The target is a nitroreductase family protein from Actinomycetes.

Target sequence: MTEISKIISGRWSPREYDPDFSISSEEMNQLLEAARWAPSAMNTQEWWFVPGIRGDKNYEVLRRAVAGFSDWALDASGLILNIHQEYPSRHGLDFGPYDLGSAVQNMLLQAEVMGLHMRPFATFDRELVSREFQIAAPYVPFTMCTVGKAPAGLTKDRERKPLQQLLWENHQA

Starting nanobody, numbered sequentially along the chain: QVQLQESGGGLVQAGGSLRLSCAASGSIVSKVDITWYRQAPGKQREWVATMHFNGVAHYASSVEGRFTLSRDNAKNTVYLQMNSLKPEDTAVYYCNLPLGLRHYWGQGTQVTVSS

Here is the predicted structure of the unmutated complex.
């Protein structure tokens, strides 16, 4: 088996959170700093984030957007709205979602280093967040993340396809 | 606190050219993205173009090939060169600086393109 960092192989996305855990603003800023160092096409860094910590104004908006869509997320100490900039399609490739994914992945790995858990998710009220945060073209509210700690004793091994199944191979001509 | 000032609008015949300026307070044009929007009477504000902090520019399809962004970091100013203007380009043009949840807007400059 190919050996890799345990930060990469060990992280997982929880389905529930300890409602008594509270993330600090310093910890939230460390996650955002990790996102800031992601690579991006032409270094344009076309990502934006709305972080919310339970009890602050952003969190109150974000929890309203989540309620009734992803109720499992309401126990998380933090919620982050992930936003990208979108190019017109006539330019060929739109790296907005791709680059945002790189930034979010950096946050997920940083959270693992810090003993925190994060879960990206996509089911929330996009119209609500767009109105409340005045998000309009070319910006797109794309995904959110929960931030917190999974309950004590909860762990999850993840299954992965064999490495060879990731390779594109031209079979039979 | 960031202040933005648009200038360079006016009346021009179709096919003509104008150059808009967005002057920002402070030395921030080389450090942040600046975006141009426009709003025609009775219409929603629409995105026109973005000058990224590193000088890369992106354009809405309706203006690509006709409009060109540039900047002068020493003057802390972004320029929108508008060529081959059409009556459909008639609008108030605004520059915008998004910083986190805050957007800083200029007052706008009117561009009118006659047939």
């Amino acid at each position: 088996m190919t050996e890799i960092s345990k930060i990469i192989s060990g992280r997982w996305s929880p389905r529930e959170y300890d409602p008594d855990f509270s993330i600090s603003s310093e910890e939230m800023n460390q996650l955002l700093e990790a996102a800031r160092w992601a690579p991006s096409a032409m270094n344009t860094q076309e990502w934006w984030f709305v972080p919310g910590i339970r009890g602050d104004k952003n969190y109150e908006v974000l929890r309203r957007a989540v309620a009734g869509f992803s109720d499992w997320a309401l126990d998380a100490s933090g919620l982050i709205l992930n936003i990208h900039q979108e190019y017109p399609s006539r330019h060929g490739l739109d790296f907005g979602p791709y680059d945002l994914g790189s930034a979010v992945q950096n946050m997920l790995l940083q959270a693992e280093v810090m003993g925190l858990h994060m879960r990206p998710f996509a089911t929330f009220d996009r119209e609500l967040v767009s109105r409340e945060f005045q998000i309009a073209a070319p910006y797109v509210p794309f995904t959110m993340c929960t931030v917190g700690k999974a309950p004590a004793g909860l762990t999850k091994d993840r299954e992965r396809k064999p490495l060879q199944q990731l390779l594109w191979e031209n079979h039979q001509a | 606190q960031v202040q933005l000032q648009e200038s360079g609008g006016g009346l021009v015949q179709a096919g003509g050219s104008l150059r808009l300026s967005c002057a920002a307070s402070g030395s921030i044009v080389s450090k942040v993205d600046i975006t141009w929007y426009r709003q025609a009477p009775g219409k929603q504000r629409e995105w026109v173009a973005t000058m990224h902090f590193n000088g890369v520019a992106h354009y809405a399809s309706s203006v690509e090939g006709r409009f060109t962004l540039s900047r002068d970091n020493a003057k802390n100013t972004v320029y929108l060169q508008m060529n081959s203007l059409k009556p459909e380009d008639t609008a108030v043009y605004y520059c915008n600086l998004p910083l986190g949840l805050r957007h800083y807007w200029g007052q706008g400059t009117q561009v009118t393109v006659s047939s």

Every structure and binding outcome here comes from computation, and none from measurement.

## Trial 1

Problem: What is the likely effect of combining D33A, F53V, Y59F and P98A in the binder?

Solution: Likely a loss in binding. Binder F53 originally packs against target T44 and Q45, and P98 against target W48, while D33 and Y59 only graze the target. Smaller side chains at 53 and 98 may cover less surface, but the variant cannot be placed reliably, and no single substitution can be blamed.

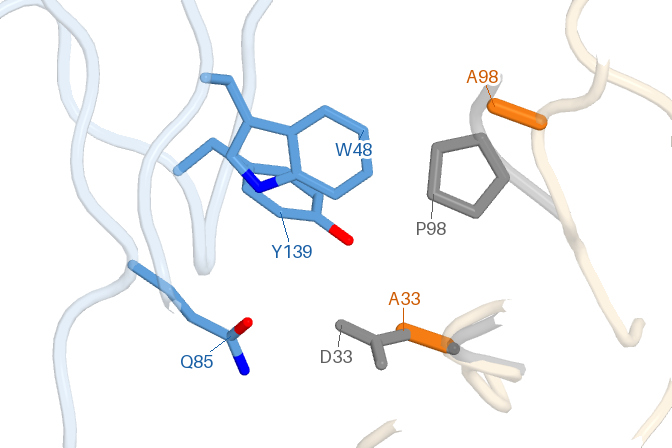
P98A and D33A overlaid on the earlier pose near target W48, Q85 and Y139, with old side chains gray, new ones orange and target residues blue. Here and below, any dashes link polar atoms that lie close in one sampled model; the discussion ignores those that don't recur across predictions.

## Trial 2

Problem: Is predicted binding diminished by P98Q alone?

Solution: Yes, it is diminished. Proline rests against target W48 and restricts the backbone of the binder's CDR3 loop. Glutamine is flexible and polar, which may unsettle the loop in this sequence context, though no dependable pose emerges to confirm that.

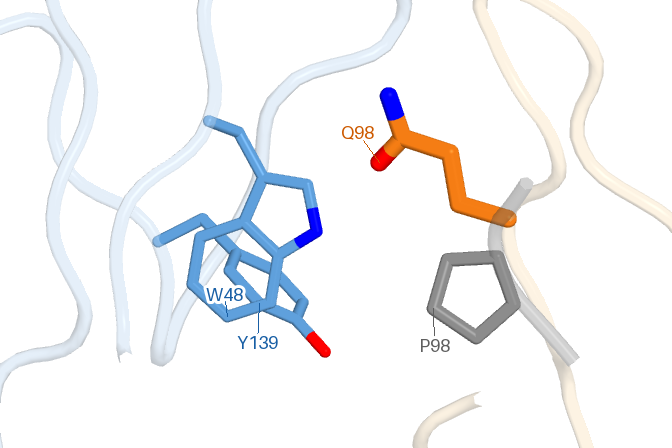
P98Q beside target W48 and Y139.

## Trial 3

Problem: Would you expect L101V to destabilise the complex?

Solution: Yes, the complex is likely destabilised. Binder L101 makes a hydrophobic contact with target V50. Valine is shorter and might not reach it in this design, but its position is uncertain.

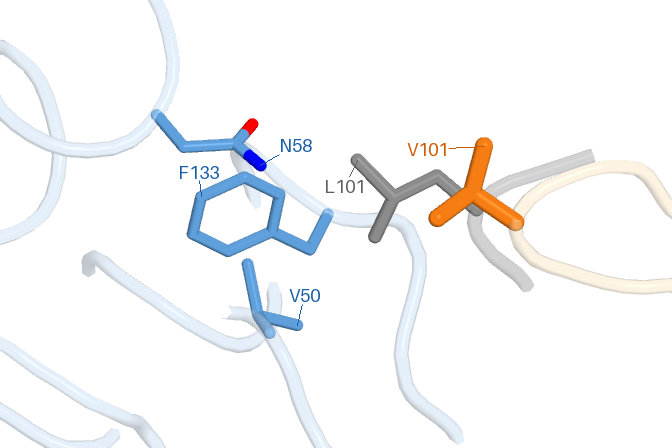
L101V near target V50, N58 and F133.

## Trial 4

Problem: Do H58S, P98L, G100N and H103R together give better predicted affinity than the best design so far?

Solution: No, poorer predicted affinity, with no clear binding arrangement. Binder H58 both packs against and hydrogen-bonds to target Y87, a double role that little serine would struggle to fill. However, the proline against target W48 is replaced too, as are G100 and H103, which have no steady contacts, so the cause remains open.

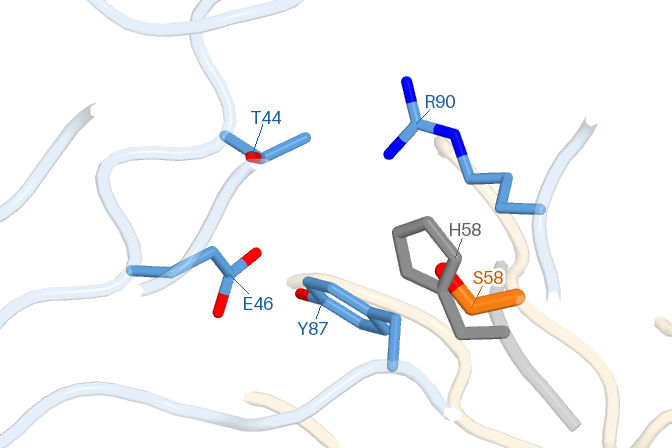
H58S near target T44, E46, Y87 and R90.

## Trial 5

Problem: Is Y59R a good or a bad idea for binding?

Solution: A bad idea; predicted binding drops. Binder Y59 only brushes target P88, and the arginine variant has no trustworthy pose. So marginal a contact does not explain the loss.

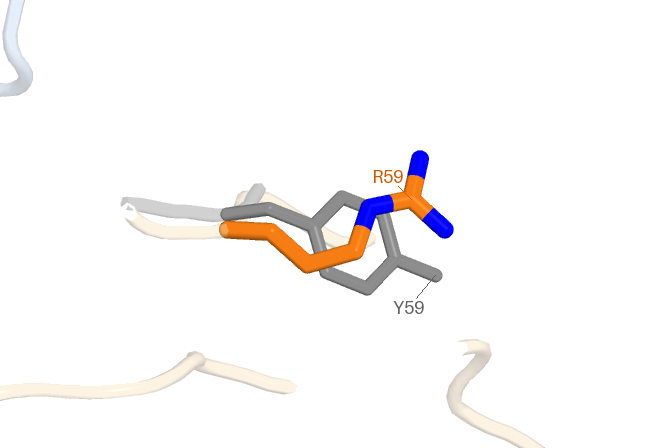
Y59R, with no target residue near enough to draw.

## Trial 6

Problem: What do H52R, F53Y, V56L and H58Q together do to affinity?

Solution: They are predicted to lower it. All four alter CDR2 contacts: H52 with target T44 and E46, F53 with T44 and Q45, V56 with M42 and T44, and H58 with Y87. Larger side chains at 52, 53 and 56 may crowd this patch, although the variant's placement is too uncertain to tell.

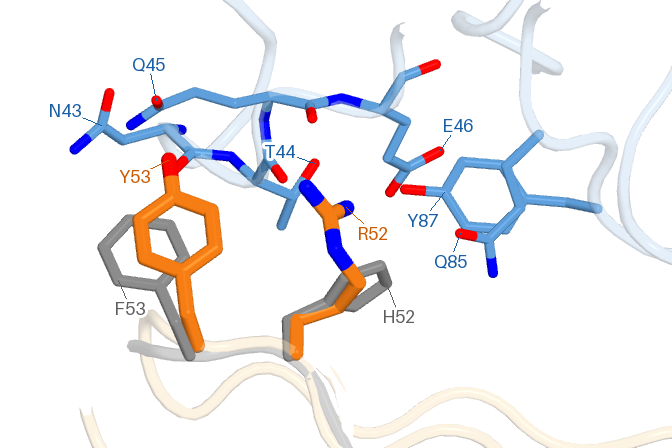
H52R and F53Y overlaid on the earlier pose near target N43, T44, Q45, E46, Q85 and Y87.

## Trial 7

Problem: What is the likely effect of H52F?

Solution: Likely a loss in binding, and no convincing pose is found. Binder H52 packs against target T44 and E46 and hydrogen-bonds to E46. Phenylalanine keeps a ring but cannot make that bond, suggesting that the site needs a compact polar ring beside the carboxylate.

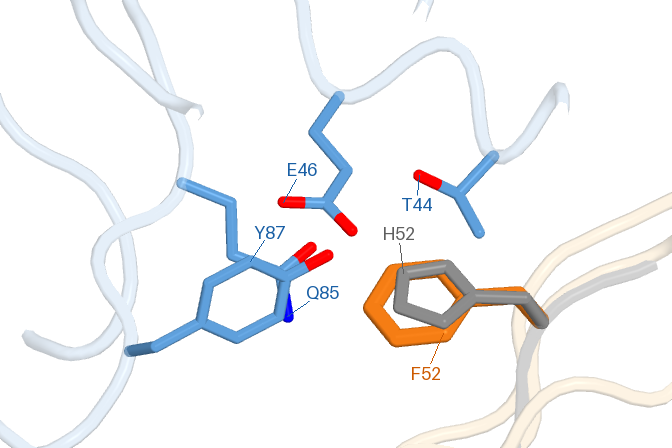
H52F overlaid on the earlier pose near target T44, E46, Q85 and Y87.

## Trial 8

Problem: Is predicted binding diminished in the variant with N54D, Y59F, P98N and H103Q?

Solution: Yes, diminished. Binder N54 hydrogen-bonds to the backbone of target M42 and N43, and aspartate lacks its amide donor. The proline against target W48 also goes, whereas Y59 and H103 have little contact to lose. Without a reliable pose or separate tests, these effects cannot be untangled.

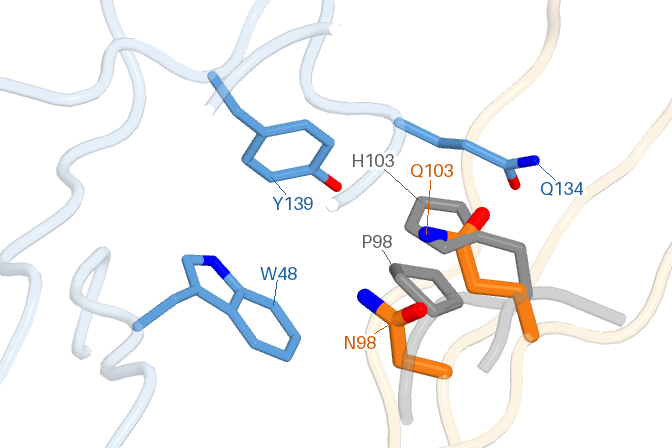
P98N and H103Q overlaid on the earlier pose near target W48, Q134 and Y139.

## Trial 9

Problem: Would you expect I34W, T35L, P98Q and L101P together to destabilise the complex?

Solution: No, the complex is likely stabilised, and this becomes the best design so far. Where binder T35 only skims target Y139, leucine packs against both P138 and Y139, a natural match for their rings. Q98 keeps the packing on target W48 and adds a hydrogen bond to it, while binder H103 now leans on Y139.

Position 34 has no steady contact before or after, and P101 gives up the contact with target V50, which is evidently dispensable here. Since P98Q alone does worse, its effect seems to depend on the accompanying substitutions. The gain belongs to the group.

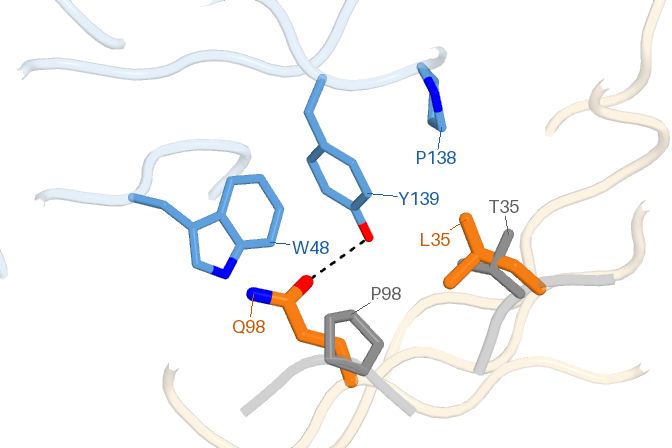
P98Q and T35L beside target W48, P138 and Y139.

## Trial 10

Problem: Does A57T give better predicted affinity than the best design so far?

Solution: Yes, better predicted affinity, so it joins the four substitutions already kept. Neither alanine nor threonine touches the target consistently, so the contacts do not explain the gain. An indirect effect on the shape of CDR2 is possible.

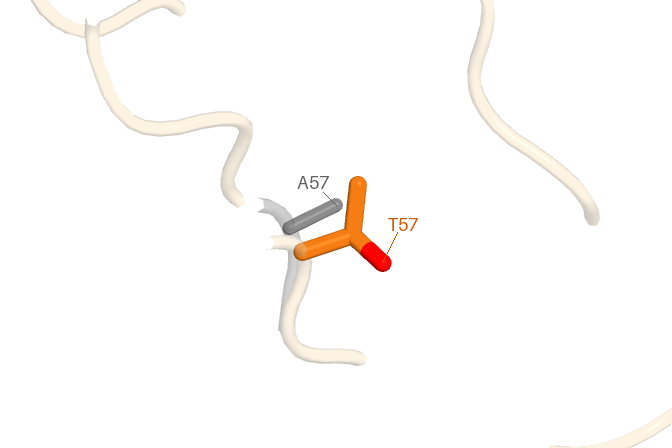
A57T, with no target residue within drawing range.

## Trial 11

Problem: Is combining D33T, H52R, H58M and Q98I a good or a bad idea for binding?

Solution: A bad idea; predicted binding drops sharply, leaving no credible pose. In the best design so far, binder H52 and H58 both hydrogen-bond to target E46, and Q98 to target Y139, while D33 just grazes target Q85. Methionine and isoleucine cannot replace those bonds, and arginine, despite its complementary charge, may fit poorly beside E46. Their individual costs are unknown.

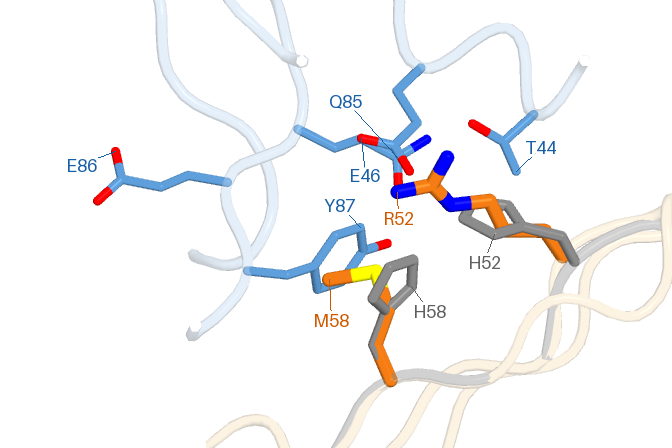
H52R and H58M overlaid on the earlier pose near target T44, E46, Q85, E86 and Y87.

## Trial 12

Problem: What does H103Q alone do to affinity?

Solution: It is predicted to raise it, and the substitution is carried forward. Binder H103 packs against target Y139, whereas glutamine only brushes target Q134. Binder Q98 also loses its hydrogen bond to Y139. These losses do not account for a gain, but they suggest that neither contact is essential.

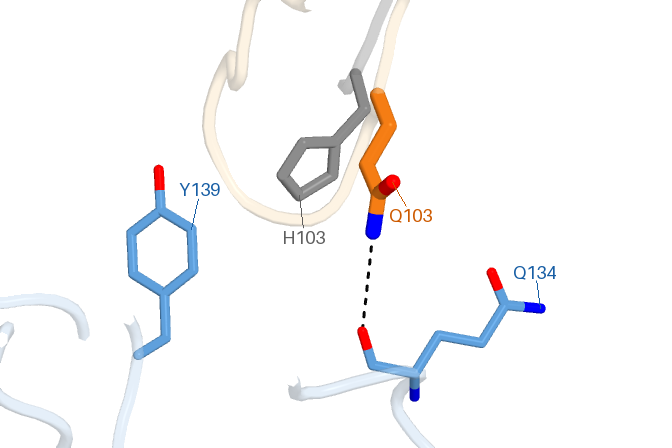
H103Q near target Q134 and Y139.

## Trial 13

Problem: What is the likely effect of L35P, F53H, L99I and G100S together?

Solution: Likely a large loss in binding. Binder L35 packs against target P138 and Y139, and proline could both shorten that reach and distort the backbone. Histidine makes the ring against target T44 and Q45 more polar, while L99 and G100 have little or no contact to begin with. The variant has no dependable pose, so these remain possibilities.

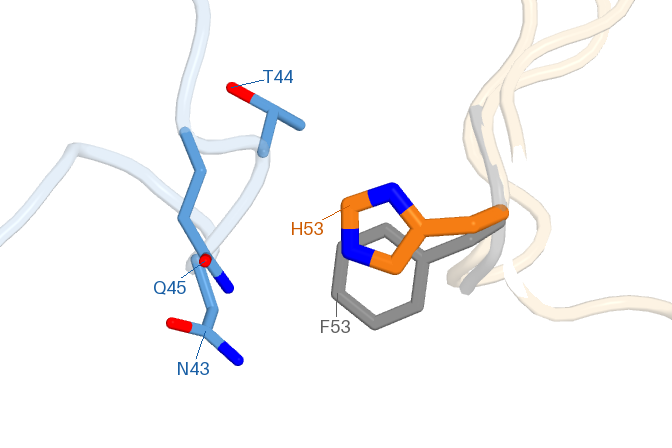
F53H overlaid on the earlier pose near target N43, T44 and Q45.

## Trial 14

Problem: Is predicted binding diminished by F53Q?

Solution: Yes, greatly diminished. Phenylalanine lies against target T44 and Q45, but glutamine makes no steady contact, and binder H52 loses its packing on target Y87 as well. Although T44 and Q45 are polar, their carbon atoms seem to favor a broad nonpolar ring, which may also steady the neighbouring loop.

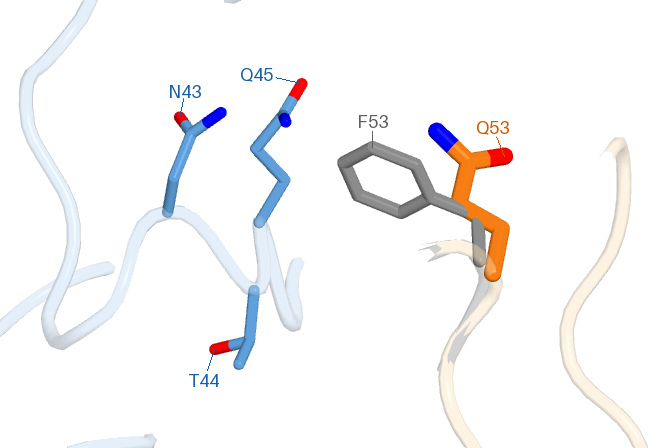
F53Q beside target N43, T44 and Q45.

## Trial 15

Problem: Would you expect D33F, F53N, N54F and V56D together to destabilise the complex?

Solution: Yes, the complex is likely destabilised severely, and cannot be modelled with confidence. F53N removes the ring against target T44 and Q45, N54F removes the amide that bonds to the backbone of target M42, and V56D puts a charge where valine packs against M42 and T44. D33F adds bulk near target Q85. Any of these could contribute.

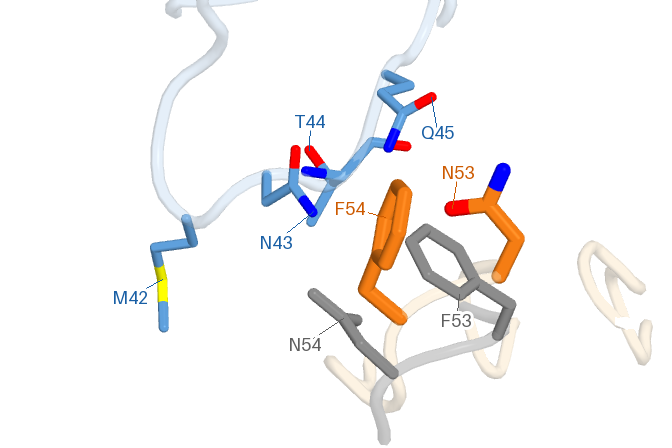
F53N and N54F overlaid on the earlier pose near target M42, N43, T44 and Q45.

## What the predictions favor

The best design overall comes from trial 12 and carries I34W, T35L, A57T, P98Q, L101P and H103Q. Its predicted binding is far better than that of the start, with moderate confidence in the modelled interface.

Final sequence: QVQLQESGGGLVQAGGSLRLSCAASGSIVSKVDWLWYRQAPGKQREWVATMHFNGVTHYASSVEGRFTLSRDNAKNTVYLQMNSLKPEDTAVYYCNLQLGPRQYWGQGTQVTVSS

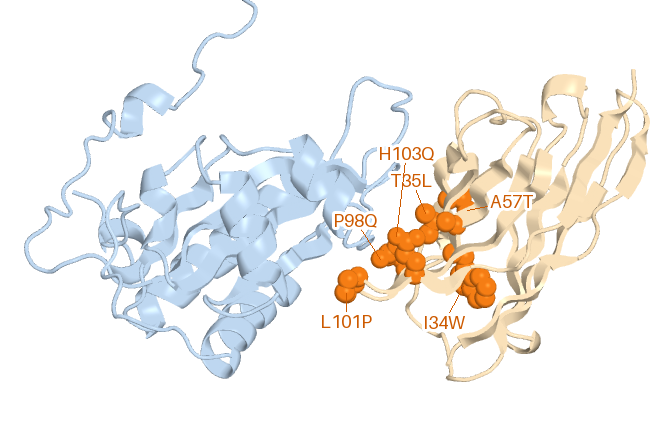
The final complex, with the target pale blue, the binder pale orange and side chains that differ from the start as orange spheres.

Against the target's M42 to E46 loop, the predictions favor keeping the binder's nonpolar F53 and V56 for packing, the N54 amide for a backbone hydrogen bond, and H52 and H58 for hydrogen bonds to E46. Single substitutions support F53 and H52 most directly. Both histidines also pack against target Y87, as does binder T50, which hydrogen-bonds to it.

Around target A137 to Y139, the favored design offers hydrophobic L35 and W47, plus a hydrogen bond from Y37 to the A137 backbone. Binder W47 also covers target Y87 and P88, and E64 forms a salt bridge with target R90. Y37, W47, T50 and E64 are never varied, so their importance is untested. Glutamine at binder position 98 packs against target W48, but is favored only in the company of I34W, T35L and L101P.

The predictions argue against a nonpolar ring at 52, glutamine at 53, arginine at 59 and changing several CDR2 contacts at once. They favor T57 and Q103, for reasons the contacts do not reveal.